# Nanobody design against a SecC motif-containing protein

The target is a SecC motif-containing protein from Arcanobacterium.

Target sequence: MGYMVTQCPCGDGLYKDCCEPLHDGMRVAQTPEELMRSRYSAYALKRDNYVFATWHPRTRPTDVSCTGIEWARLRIIDTKADQVEFEASYLDDGVPGIMRERSVFVQRAGRWFYLDALSIE

Starting nanobody, numbered sequentially along the chain: QVQLVESGGGSAQPGGSLRLSCAVSGSTFHIYEMGWFRQAPGKQRELVARISRSFFMRNYADSVKGRFTISRDNGWNTVYLQSNSLKPEDSAVYYCNVSVYDYETDKTDPYWGQGTQVTVSS

All structures and binding changes described here are computed predictions, not experimental observations.

## CDR2 and its neighboring loops

The first variant combines R50I and S54G, and it ranks far lower than the starting design. Both changes lie in the binder's CDR2, where Arg50 only grazes the target's Pro61 and Ser54 hydrogen bonds to the target's Glu101. Glycine removes that hydroxyl and loosens the backbone, but the variant has no reliable pose, so the cause is uncertain.

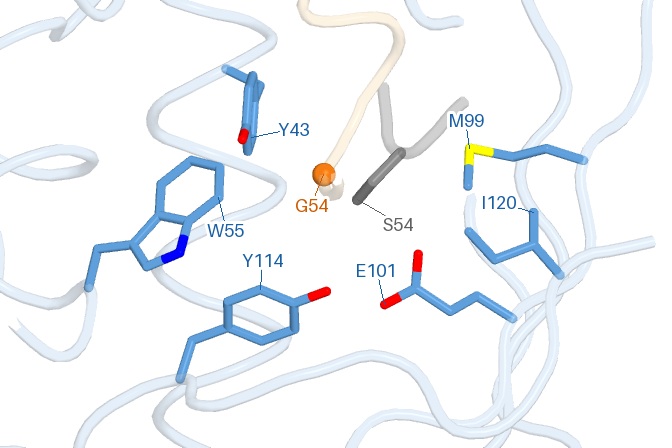
S54G near the target's Tyr43, Trp55, Glu101 and Tyr114, with the old side chain gray, the new one orange and target residues blue. Here and below, any dashes link polar atoms that lie close in one sampled model; a bond that most other predictions lack is treated as absent in the text.

R50V with R53H also ranks much worse than the start. The binder's Arg53 originally lies against the target's Ile120, and histidine is shorter and mostly uncharged. Again the complex cannot be modelled with confidence. Both variants so far replace Arg50, though neither isolates its role.

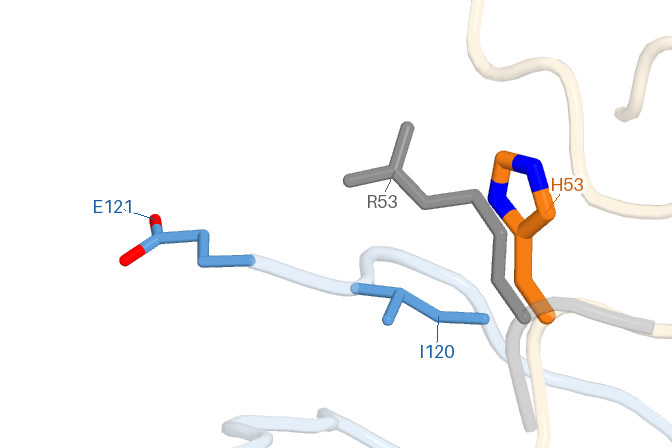
R53H beside the target's Ile120 and Glu121.

Pairing F56W with the CDR3 change Y101L is strongly disfavored by the calculation. The binder's Phe56 sits on a hydrophobic patch formed by the target's Ile69, Trp71 and Tyr90, while its Tyr101 rests on the target's Leu118. Tryptophan may be too bulky for the patch, but no dependable pose emerges to test that idea.

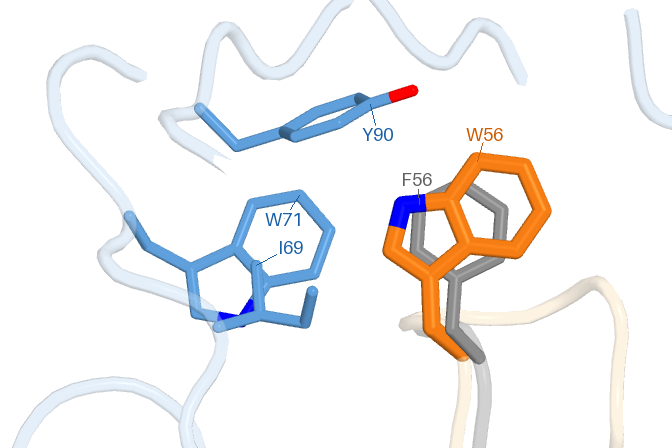
F56W with the target's Ile69, Trp71 and Tyr90.

With Y32F in CDR1 and F56L, the design ranks about level with the start. Leu56 keeps the target's Ile69 and Tyr90 but loses Trp71. The pose shifts, moving binder residue 32 from the target's Ile120 to Thr59. The binder's Arg58 gains a salt bridge to the target's Asp92, while its Lys65 loses one to the target's Asp63. Gains and losses may cancel, and the starting design remains the running best.

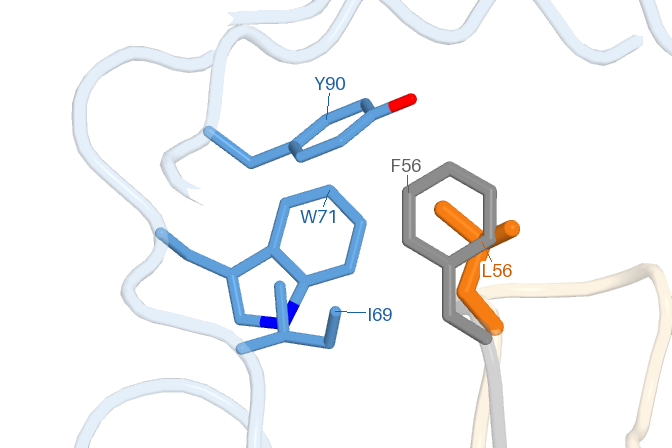
F56L against the target's Ile69, Trp71 and Tyr90.

The variant carrying R53N and S54T ranks lower. Asn53 keeps the target's Ile120 and adds a hydrogen bond to Asp116; Thr54 keeps the bond to the target's Glu101 and packs against Trp55 and Tyr114. As the pose moves, the binder's Lys65 loses its salt bridge, and its Tyr32 and Tyr101 change partners. The contacts offer no clear explanation for the drop.

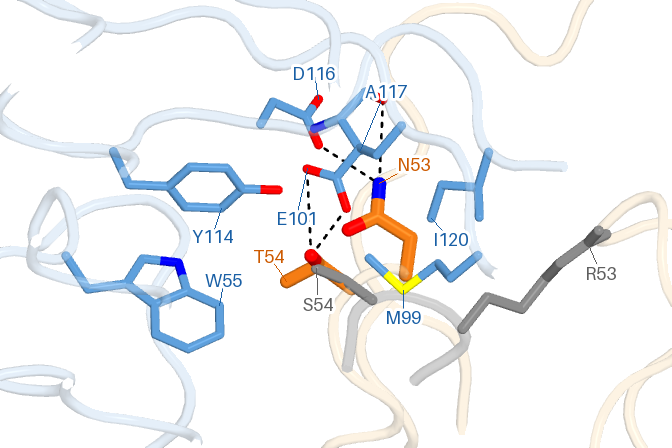
S54T and R53N among the target's Trp55, Glu101, Tyr114, Asp116 and Ile120.

R53K together with F55M is predicted to stabilize the complex. Lys53 retains the target's Ile120, forms a salt bridge with Asp116 and hydrogen bonds to the backbone of Ala117. Met55 gives up phenylalanine's contact with the target's Met99 but stays in the aromatic pocket of Tyr40, Tyr43, Trp71 and Phe86. In the shifted pose, the binder's Ser54 also reaches the target's Trp55 and Tyr114. Flexible methionine may let the loop settle differently, although the credit cannot be divided. Both changes enter the running best.

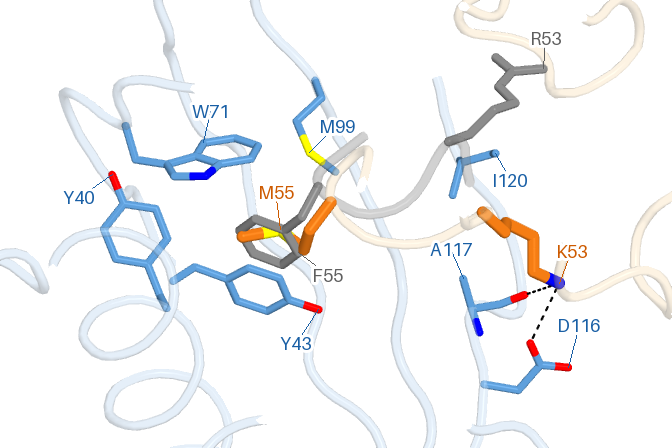
F55M and R53K with the target's Tyr40, Tyr43, Trp71, Asp116, Ala117 and Ile120.

## The center of CDR2 and the contacts around it

S54A plus M57T ranks far below the running best. Ala54 still touches the target's Trp55 and Tyr114, but lacks the hydroxyl that bonded to Glu101 and Tyr114. Thr57 trades methionine's packing on the target's Tyr43, Trp55, Val64 and Ser65 for a hydrogen bond to Tyr43. The binder's Lys53 also loses its polar contacts. The new bond seems poor compensation for so much lost contact.

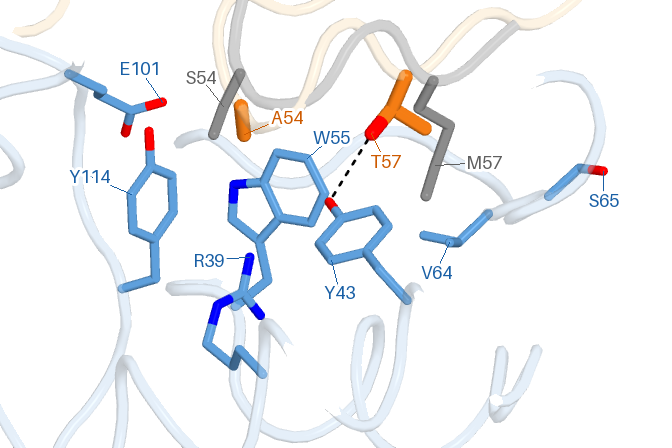
M57T and S54A near the target's Tyr43, Trp55, Val64, Ser65, Glu101 and Tyr114.

Combining F56R with M57T is predicted to destabilize the complex severely, and no trustworthy pose results. In the running best, Phe56 contacts the target's Trp71, Tyr90 and Met99. Arginine would bring a charge onto this nonpolar surface, a plausible penalty on top of shortening the binder's Met57.

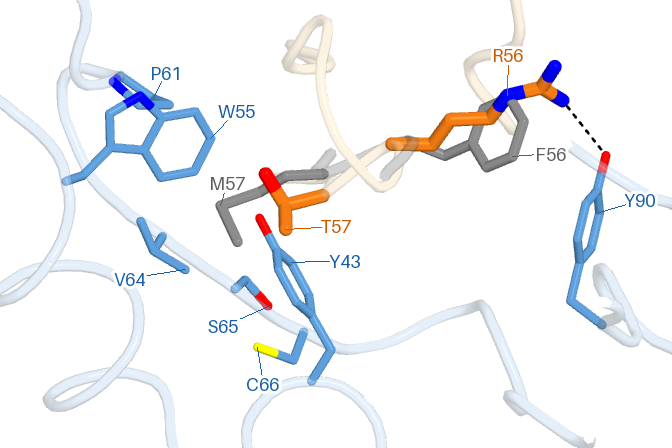
M57T and F56R with the target's Tyr43, Trp55, Val64, Ser65 and Tyr90.

The calculation heavily disfavors S54E with D106E. The binder's Ser54 bonds to the target's Glu101, so a glutamate there could both crowd the site and repel its neighbor. In CDR3, Asp106 forms a salt bridge with the target's Arg58, and glutamate keeps the charge but lengthens the reach. The pose is too uncertain to show what either new residue does.

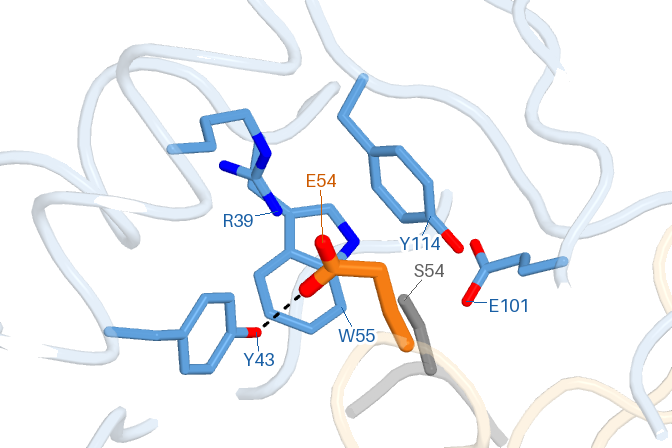
S54E near the target's Arg39, Tyr43, Trp55, Glu101 and Tyr114.

F29I and F56Y together rank much lower. Binder residue 29, in CDR1, only brushes the target around Ala117 and Leu118 in either form. Tyr56 keeps the target's Tyr90 and Met99 but exchanges Trp71 for Ile120, and the binder's Lys53 loses its polar contacts. The added hydroxyl may suit the hydrophobic patch poorly, or losing Phe29 may disturb its own loop.

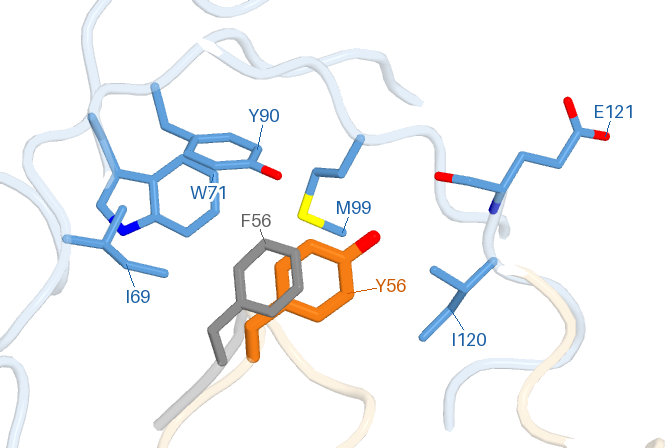
F56Y among the target's Ile69, Trp71, Tyr90, Met99 and Ile120.

## CDR1, CDR3 and the base of CDR2

A variant with H30S and D109Y ranks higher. The binder's His30 has no stable partner, whereas the smaller Ser30 hydrogen bonds to the target's Asp116. Residue 109 in CDR3 makes no lasting target contact before or after, although the binder's Tyr103 now touches the target's Val104. The serine bond is the most visible explanation, but an indirect effect of Tyr109 remains possible. Both changes are carried forward.

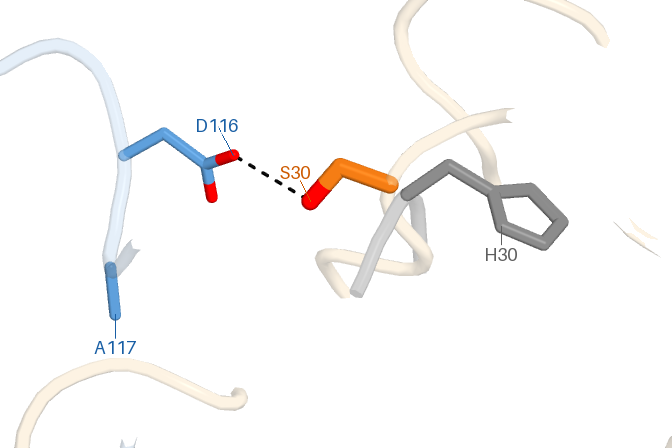
H30S beside the target's Asp116 and Ala117.

On this new background, S54A with M57T ranks worse than the running best. Ala54 loses the hydrogen bond to the target's Tyr114, though its backbone finds Tyr43. Thr57 bonds to the target's Tyr43 and touches Trp55, but gives up Val64 and Ser65. The binder's Lys53 again loses its polar contacts. The drop is milder than before, yet both backgrounds favor the serine and methionine pair.

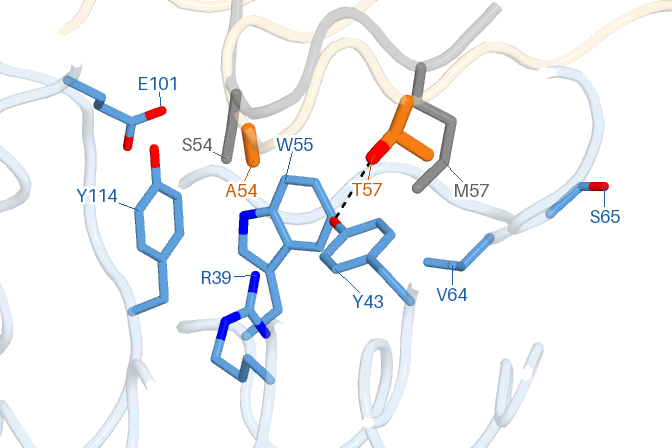
S54A and M57T with the target's Tyr43, Trp55, Val64, Ser65 and Tyr114.

R50K with S54D is predicted to be strongly destabilizing. Lys50 gains a salt bridge to the target's Asp63, where arginine only skimmed Thr62. Asp54, however, loses serine's packing and hydrogen bond, sitting loosely near the target's Tyr43, Trp55 and Glu101. The binder's Met55 also loses the target's Tyr43 and Trp71. A carboxylate near Glu101 may push the loop out of place, costing more than the new salt bridge provides.

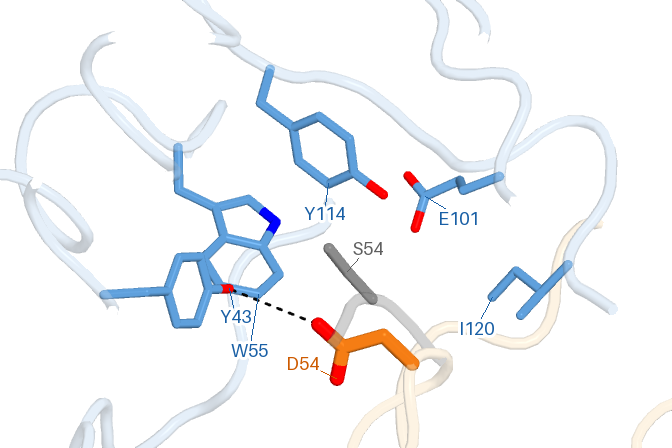
S54D near the target's Tyr43, Trp55, Glu101, Tyr114 and Ile120.

The pair E33L and S52A is favored by the calculation. The binder's Glu33 and Ser52 make only glancing contacts, whereas Leu33 packs against the target's Pro61 and Ala52 against its Trp55. Nonpolar side chains plausibly suit these ring surfaces better. The binder's Ser54 switches its hydrogen bonding from the target's Tyr114 to Arg39 and Tyr43. Lys53 of the binder loses its bonds to the target's Asp116 and Ala117, so these appear dispensable here. This variant becomes the running best.

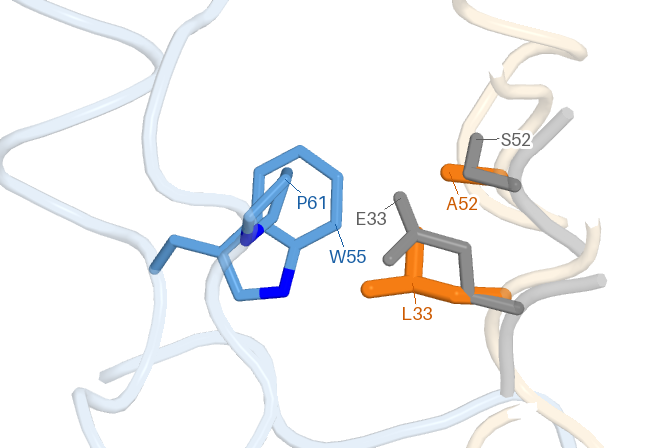
S52A and E33L with the target's Trp55 and Pro61.

## The aromatic side chains and their surroundings

Introducing F56S and Y103W makes the design rank far worse. Phe56 covers the target's Ile69, Tyr90, Met99 and Ile120, while the small, polar Ser56 scarcely reaches Met99. In CDR3, Tyr103 hydrogen bonds to the target's Asp116 and lies against Leu118, but Trp103 holds no steady contact. The binder's Lys53 regains its salt bridge as its Arg58 loses one. Either vacated site could account for the drop.

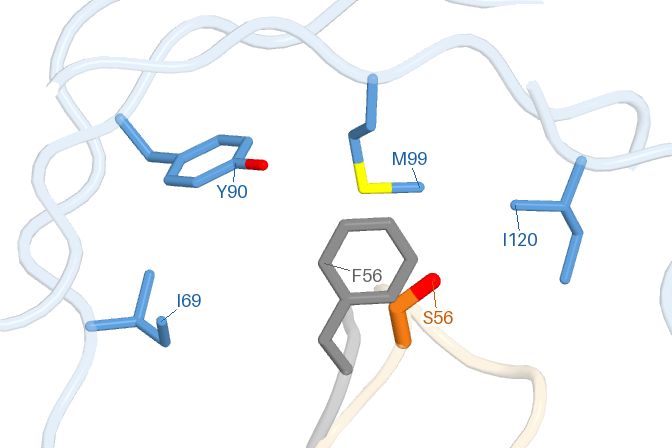
F56S with the target's Ile69, Tyr90, Met99 and Ile120.

Y32L with Y101R is sharply disfavored. Leu32 loses tyrosine's packing on the target's Thr59. The binder's Tyr101 lies against the target's Arg58, Thr59 and Leu115; Arg101 instead forms a salt bridge with Asp116, but also sits close to the positive charge of that Arg58. The binder's Ser30 loses its bond to the target's Asp116. Repulsion and lost packing probably outweigh the new ion pair.

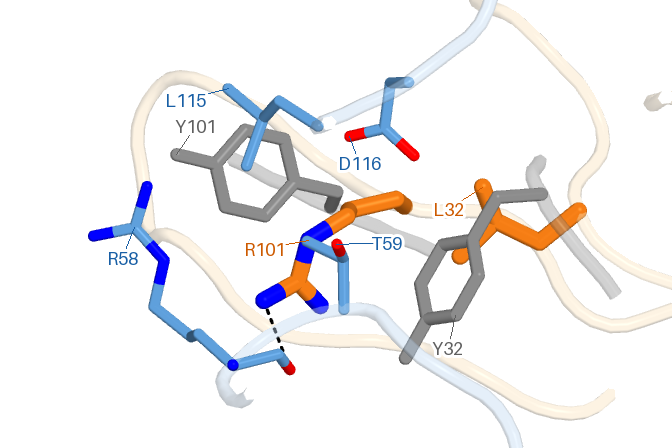
Y101R and Y32L near the target's Arg58, Thr59, Leu115 and Asp116.

S54K combined with F56G ranks far lower and yields no credible pose. Lysine would put a long, charged chain where the binder's Ser54 fits among the target's Arg39, Tyr43, Trp55 and Tyr114. Glycine would strip away Phe56's hydrophobic packing. Either could plausibly unseat CDR2.

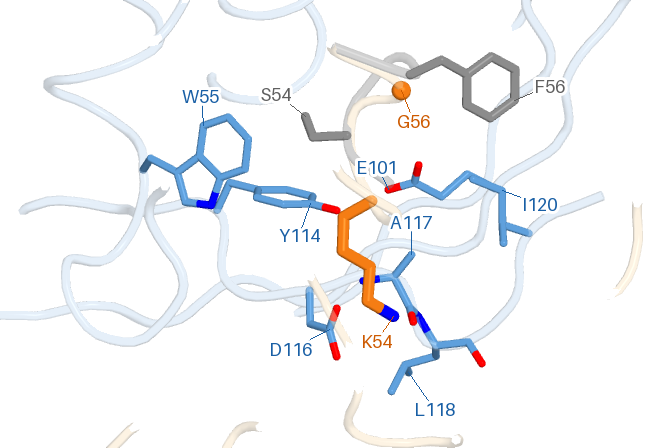
S54K and F56G laid onto the earlier design's pose, with the target's Trp55, Glu101, Tyr114 and Ile120.

## What this target wants from a binder

The best design overall carries H30S, E33L, S52A, R53K, F55M and D109Y. It ranks far higher than the start, and its interface is predicted with confidence.

Final sequence: QVQLVESGGGSAQPGGSLRLSCAVSGSTFSIYLMGWFRQAPGKQRELVARIAKSMFMRNYADSVKGRFTISRDNGWNTVYLQSNSLKPEDSAVYYCNVSVYDYETDKTYPYWGQGTQVTVSS

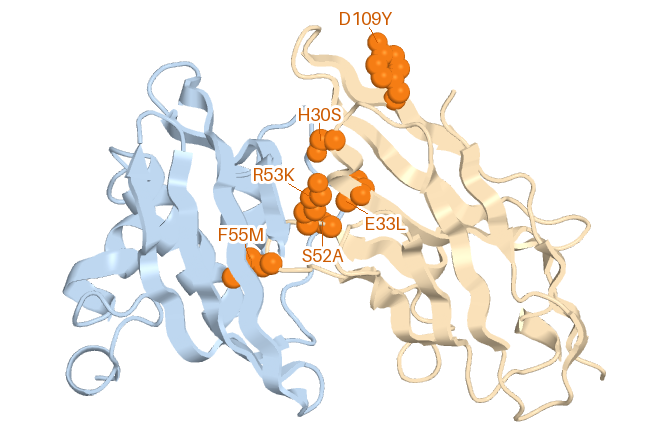
The whole final complex, with the target pale blue, the binder pale orange and side chains that differ from the start as orange spheres.

The predictions favor an interface centered on a hydrophobic stretch of CDR2. The binder's Met55 occupies the target's pocket of Tyr40, Tyr43, Trp71 and Phe86. Phe56 covers the target's Ile69, Tyr90, Met99 and Ile120, and leucine is the only substitute seen in a variant that holds its rank. Met57 spans the target's Tyr43, Trp55, Pro61, Val64 and Ser65. Binder position 54 appears to want a small, neutral hydrogen bonder, since every variant replacing its serine ranks lower.

Around this core, the calculation favors nonpolar Leu33 and Ala52 against the target's Pro61 and Trp55, and Lys53 along its Ala117 and Ile120. The binder's Ser30 and Tyr103 offer hydroxyls to the target's Asp116, while its Tyr32 and Tyr101 pack around the target's Thr59. Salt bridges join the binder's Arg58 to the target's Asp92, and the binder's Asp106 to the target's Arg58.

The predictions argue against charge at binder position 54, against polar, tiny or oversized residues at 56, and against threonine at 57, arginine at 101 or replacing Arg50. Because every change comes paired with another, these preferences are inferences. Across them, a new salt bridge does not rescue a variant that gives up core packing.